User: What is the starting design, and how does it sit on its target?
Target, a histidine kinase from an unclassified Pseudoalteromonas, possibly just one domain: MKKIIFYSTFLGSCLNTVNATDLSTPEHLVTTNVGITSNYLWRGITQTDKKLGVSAGADYNHQSGFYAGTWLSNVDFNDDTDLELDMYSGYSTQIKGADVDFGYIYYGYQGGKDNHFSEAYIKVSFDGLNLGISTLVDSQWEDNFSELTYFEGNYTFELPKNLSFGLHAGFYDLNDARNYRDFGIALSHISGLSLMVTTLDGNQALEDELISISYNRSFDL
Starting nanobody: QVQLVESGGGLVQPGGSLRLSCAASRSISRILESGWYRQAPGKERESVASHTYSSRIEYADSVKGRFTISRDNAKNTVYLQMNSLKPEDTAVYYCTTLLFFDPKLSWGQGTQVTVSS

The two are predicted to dock like this:
Amino acid sequence: MKKIIFYSTFLGSCLNTVNATDLSTPEHLVTTNVGITSNYLWRGITQTDKKLGVSAGADYNHQSGFYAGTWLSNVDFNDDTDLELDMYSGYSTQIKGADVDFGYIYYGYQGGKDNHFSEAYIKVSFDGLNLGISTLVDSQWEDNFSELTYFEGNYTFELPKNLSFGLHAGFYDLNDARNYRDFGIALSHISGLSLMVTTLDGNQALEDELISISYNRSFDL
Amino acid sequence: QVQLVESGGGLVQPGGSLRLSCAASRSISRILESGWYRQAPGKERESVASHTYSSRIEYADSVKGRFTISRDNAKNTVYLQMNSLKPEDTAVYYCTTLLFFDPKLSWGQGTQVTVSS
């Protein structure tokens, strides 16, 4: 069976990317990752006020397709929130040549109040295409639960010299005039170096054009 | 719901200064936009100053150079520093806040500013 390596280019704090070049599949696989970025972008929005972000994570993958993991990073929302801690779990399987991943993620924050929320998601990968839907399940900021849903599509082209080129489009349905779309392009190298440029449209308070240079490494344990 | 409470209004002579404060009833995060509006008697409510998540700051032309909006994240408070006050600045001043995940714009009850000799 192939080893799946997950890279984070467009998907935010806790990401699975399909990389199926290794045919060895142990019953239990633990991986860790570390990263540094000039600008932590989540769904087209800076999470560090366009400043340095440092991240670390750990992932457990079982041969059956079950996974669980955690990820952390500094954040800056122009308030007293300073740390993000994510916890997630789910199941990944293959259906007619497509990888299907469905799971649950908890976004936790230190500092600030009423920042914590959880989403359920489904993601489908086929060749270079990755499609995803993530929807709000639980939050701490309101008595009335609101269904907020993010839709995304990513496409990755392999290039010579261990480079890849990525395209991203997203739509955040926030149920009113706050709705927005985000778009991005990325150039990545197998070493873990990447450059990303994004734009956001449809929400005047969030509209921006952003750049991010990142370096990420993953390690099998 | 977030409750906003303005303070710092009062009576002041032309050329004087006031600092308005807007405190939230609880700690808030992910502020999409904060703003100050004012309404003089018999006039429509008008925007005075705003501060967005992407760090854009805008002022009405009538107050530019005299008023400064700022935020103290540790105190969860938004300020409006008003210098060189004129009689035409007389109004009730309201603060507003819009959060990323909450669709409802929150308003304070307002604080009266009166500029007269």

Model: The structures and binding outcomes discussed here all come from a predictive model, not from measurement. Numbering runs sequentially along each chain, without an antibody scheme.

The nanobody engages mostly target loops. Its CDR1 lies by target F77, D79 and N115, and its CDR2 by I45 and A205. From CDR3, F100 reaches a largely hydrophobic patch, while F101 rests against target F117, W141 and L148. This design is the first reference, and any variant that outperforms the reference replaces it.

User: What does the binder mutation D102P do?

Model: D102, in CDR3, only grazes target R178. The variant underperforms in silico and has no reliable pose. Proline may restrict the loop's backbone unfavorably.

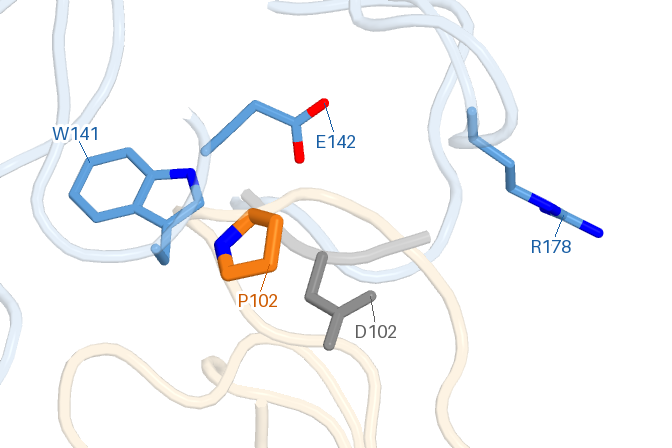
D102P near target W141, E142 and R178, with the old side chain gray, the new one orange and target residues blue. Throughout, dashed lines are the polar contacts of just the one model drawn; the text follows the consensus of the predictions, so the two can differ.

User: And L32H, in CDR1?

Model: L32 lies against target R178, A205 and L206. Predicted affinity decreases, and the model cannot place the variant with confidence. A polar ring probably suits this mostly aliphatic surface less well than leucine.

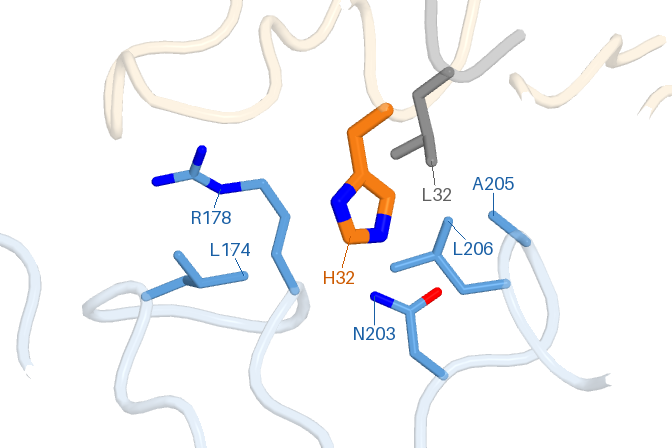
L32H with target R178, A205 and L206.

User: What about S27D?

Model: Binder S27 brushes target D80, G112 and K113. Predicted affinity is essentially unchanged. The aspartate finds no lasting partner, so its charge seems to matter little at this edge.

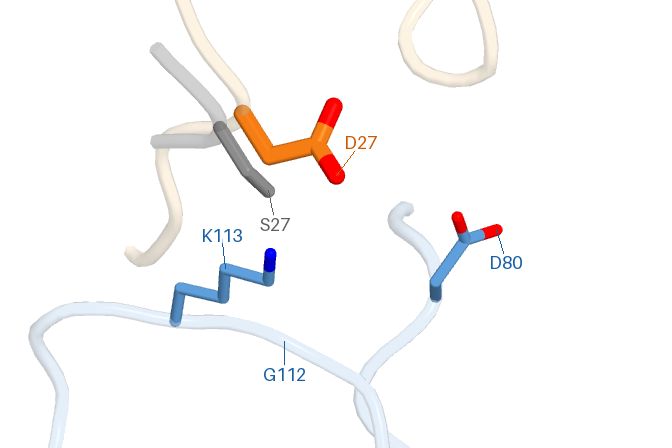
S27D with target D80, G112 and K113.

User: How does F100N fare?

Model: Binder F100 nestles among target I45, Y172, L174, Y180 and L206, and its backbone hydrogen-bonds to R178. Predicted affinity decreases sharply, leaving no dependable pose. Small, polar asparagine presumably cannot fill the hydrophobic space that the ring occupies.

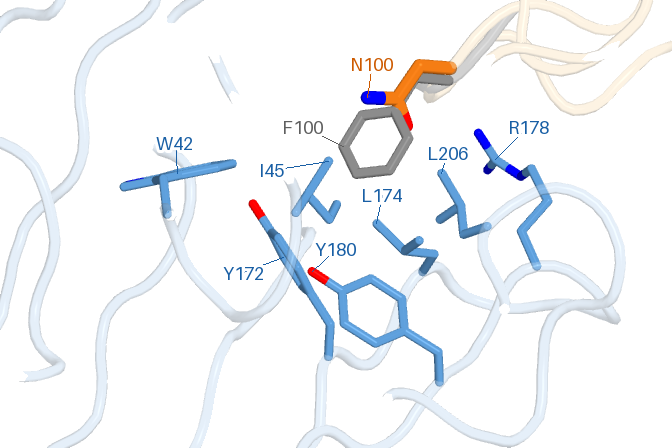
F100N, laid onto the earlier design's pose, amid target I45, Y172, L174, Y180 and L206.

User: What happens with Y53R, in CDR2?

Model: Y53 contacts target I45 and L206 and hydrogen-bonds to the backbone of T46. This variant underperforms in silico, and its placement is uncertain. Holding a positive charge between hydrophobic side chains is probably costly.

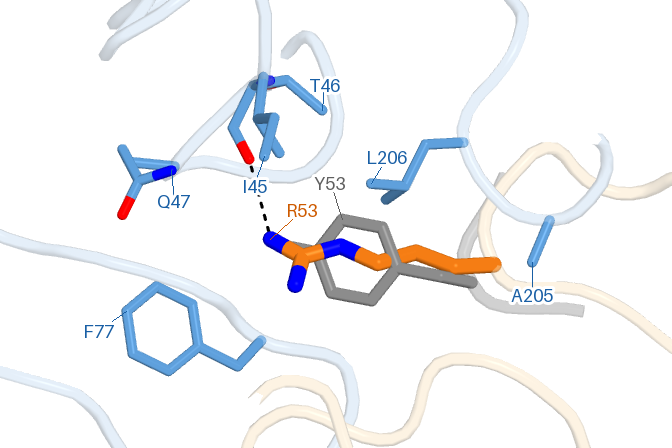
Y53R with target I45, T46 and L206.

User: And Y53G at the same position?

Model: This removes the side chain that meets target I45, T46 and L206. The variant performs about as well as the reference in silico. Glycine merely skims target A205, and binder S54 loses its bond to that residue's backbone, but binder R56 gains a hydrogen bond to target Q204. That may compensate, and it suggests arginine's problem is more than the missing ring.

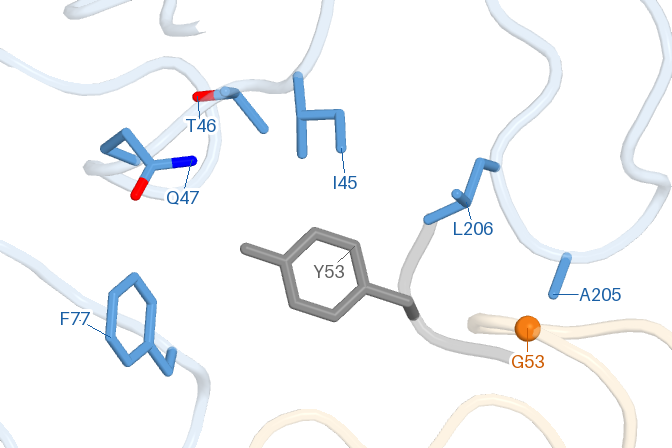
Y53G with target I45, T46, A205 and L206.

User: What does D102E do?

Model: It lengthens the binder aspartate that grazes target R178. Predicted affinity holds steady. The backbone of E102 hydrogen-bonds to R178, while binder L32 loses touch with target A205. Unlike proline, either acid seems acceptable here. The starting design remains the reference.

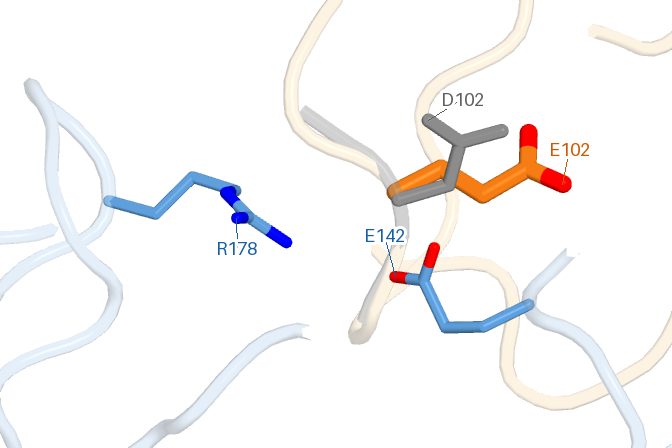
D102E with target E142 and R178.

User: How about T52Y?

Model: T52, in CDR2, rests on target A205. The variant outperforms the reference in silico and takes its place. Tyrosine keeps that contact and also lies against target Q204, hydrogen-bonding to it. The ring probably covers surface that threonine cannot reach.

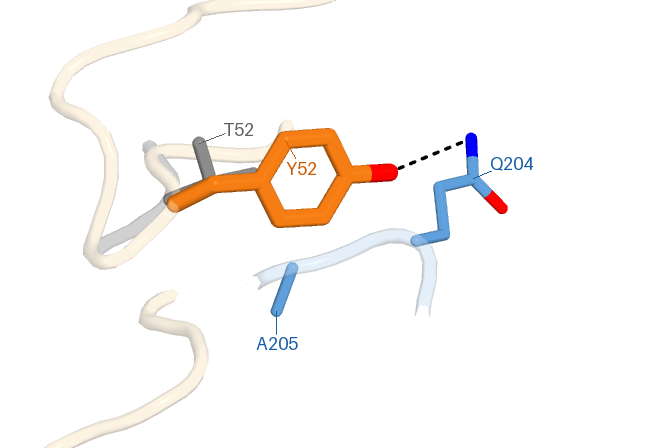
T52Y with target Q204 and A205.

User: What if Y52N and R56I are made together?

Model: Binder Y52 touches target Q204 and A205, while binder R56 leans on Q204 and hydrogen-bonds to its backbone. The pair underperforms by a wide margin in silico, with no trustworthy pose. Disturbing two grips on Q204 is a plausible cause, though the mutations' shares cannot be separated.

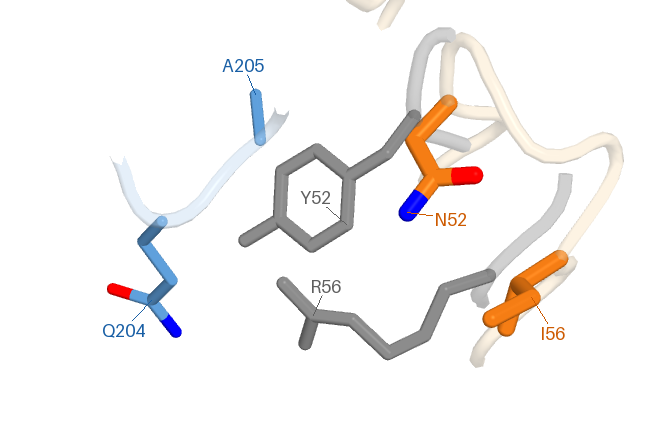
Y52N and R56I with target Q204 and A205.

User: And Y52I alone?

Model: It replaces the ring that spans target Q204 and A205. Predicted affinity decreases. Isoleucine reaches only A205, and binder S27, S54 and E58 lose hydrogen bonds to target D80, A205 and Q204, respectively, although binder F101 gains a backbone bond to R178. Like threonine, it may be too short.

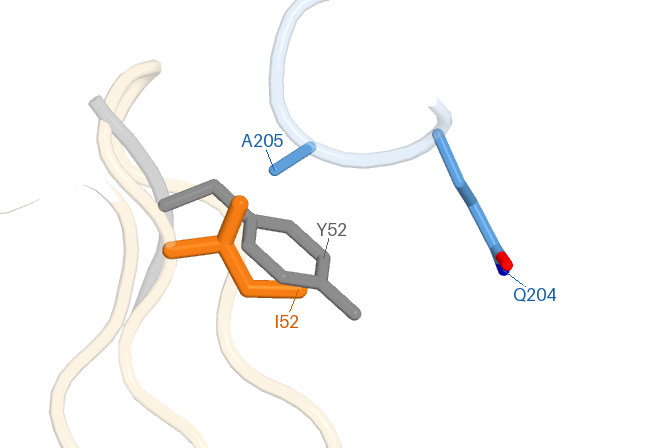
Y52I with target Q204 and A205.

User: What about Y52F with Y53F?

Model: Binder Y52 hydrogen-bonds to target Q204, and Y53 to the T46 backbone while touching I45, F77 and L206. Predicted affinity stays about level. Both bonds disappear, but F52 still covers target Q204 and A205, and F53 meets I45, T46 and L206. The hydroxyls therefore look dispensable. The T52Y design stays the reference.

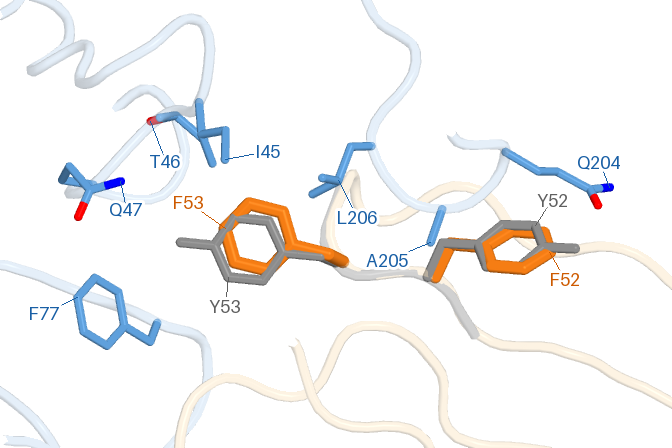
Y52F and Y53F with target I45, T46, Q204, A205 and L206.

User: How does R30M do, in CDR1?

Model: R30 lies on target F77 and hydrogen-bonds to Y109 and N115. Predicted affinity increases, making this variant the reference. Methionine keeps the F77 contact without those bonds. Binder S29 trades a hydrogen bond to target T81 for a backbone one to N115. In the framework, N76 gains a bond to target D80, and N73 loses one to target N78. An uncharged chain may suit the aromatic surroundings better.

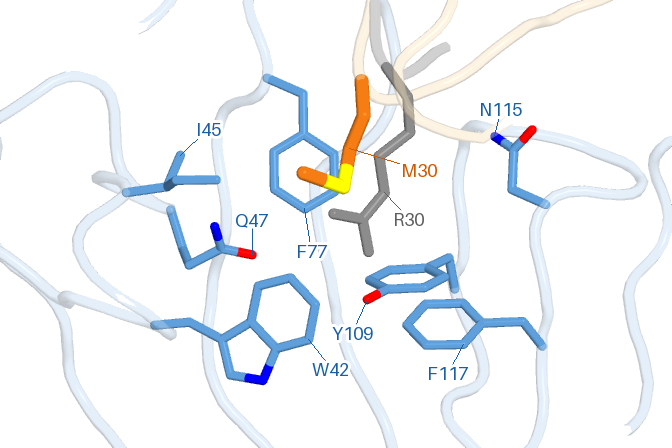
R30M with target F77, Y109 and N115.

User: What comes of combining S29F and P103S?

Model: Binder S29 touches target N115 and bonds to it through its backbone, while binder P103 rests on target R178. The double variant outperforms in silico and becomes the reference.

F29 settles among target F77, Y109, N115, F117 and W141, whereas S103 only skims D176 and R178. Binder L98 and the D102 backbone now engage R178, and binder S54 meets target E207. Binder E58 lets go of target Q204, and binder F100 of L206. Filling an aromatic cluster is an appealing explanation, but serine could also relax CDR3, and neither mutation is tested alone.

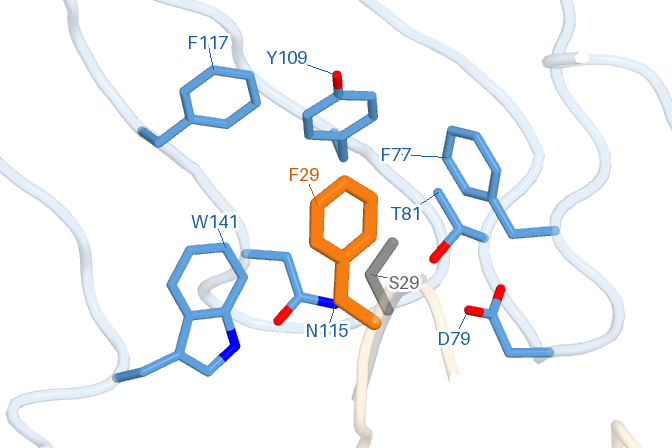
S29F with target F77, Y109, N115, F117 and W141.

User: And S54A?

Model: Binder S54 touches target E207 and shares a backbone-to-backbone hydrogen bond with A205. Here predicted affinity decreases. Alanine loses that bond and only brushes target K50 and E207. Binder Y53 gains contact with target T46 and S55 bonds to target D49, while binder F29 slips off F117. Since alanine has the same backbone groups, the loss probably reflects a shifted loop.

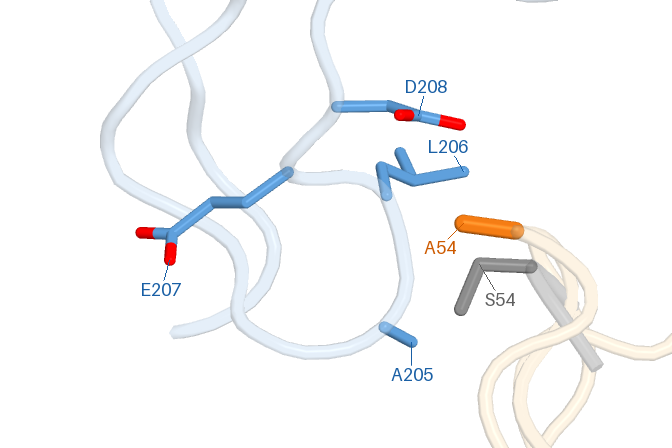
S54A with target A205 and E207.

User: What does L98Q do?

Model: L98, in CDR3, leans on target R178. The variant matches the reference in silico, more or less. Glutamine leans there too, suggesting that this contact need not be strictly hydrophobic. Binder R71 and F100 pick up target N78 and L206, while binder Y53, S54 and D102 each lose a contact. The mutation is not kept.

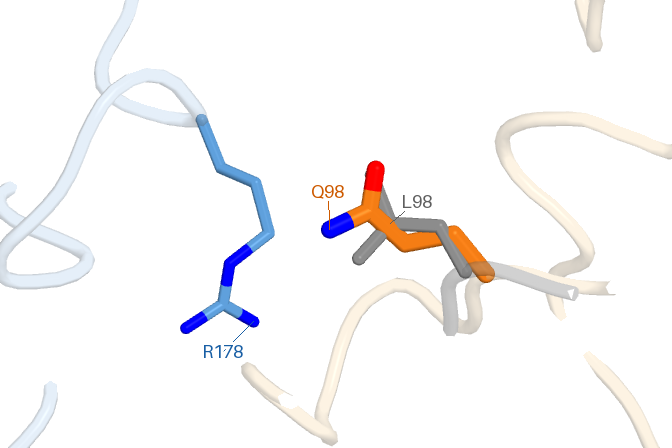
L98Q with target R178.

User: Which design is best overall?

Model: The one carrying S29F, R30M, T52Y and P103S. It far outperforms the start in silico, although its predicted interface is only moderately confident.
Final sequence: QVQLVESGGGLVQPGGSLRLSCAASRSIFMILESGWYRQAPGKERESVASHYYSSRIEYADSVKGRFTISRDNAKNTVYLQMNSLKPEDTAVYYCTTLLFFDSKLSWGQGTQVTVSS

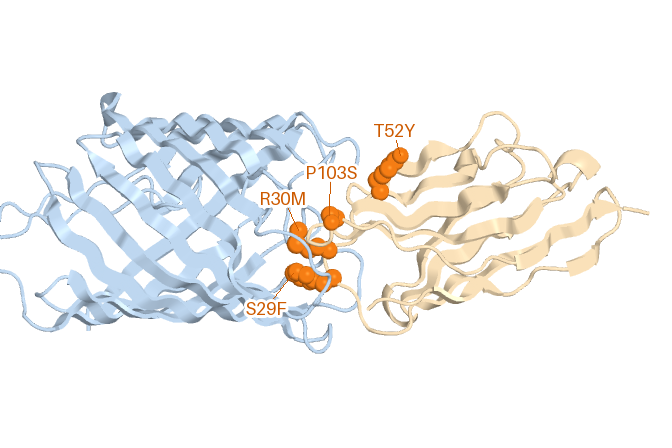
The final complex, with the target pale blue, the binder pale orange and side chains that differ from the start as orange spheres.

User: So what does this target want from a binder?

Model: The predictions favor aromatic and hydrophobic side chains on three patches. Binder F100 fills the one around target I45, Y172, L174 and Y180, with L32 nearby on R178, A205 and L206. Binder F29, M30 and F101 cover the aromatic group of target F77, Y109, F117 and W141, though F29 is assessed only alongside S103, and F101 is never varied. At binder position 52, a tyrosine or phenylalanine ring spans target Q204 and A205, and serine is preferred to alanine at 54.

There is room for D27, G53, F53, E102 or Q98 in the binder, with little change in predicted affinity. The predictions argue against asparagine at 100, histidine at 32, arginine at 53, proline at 102, threonine or isoleucine at 52, and replacing Y52 and R56 together with asparagine and isoleucine.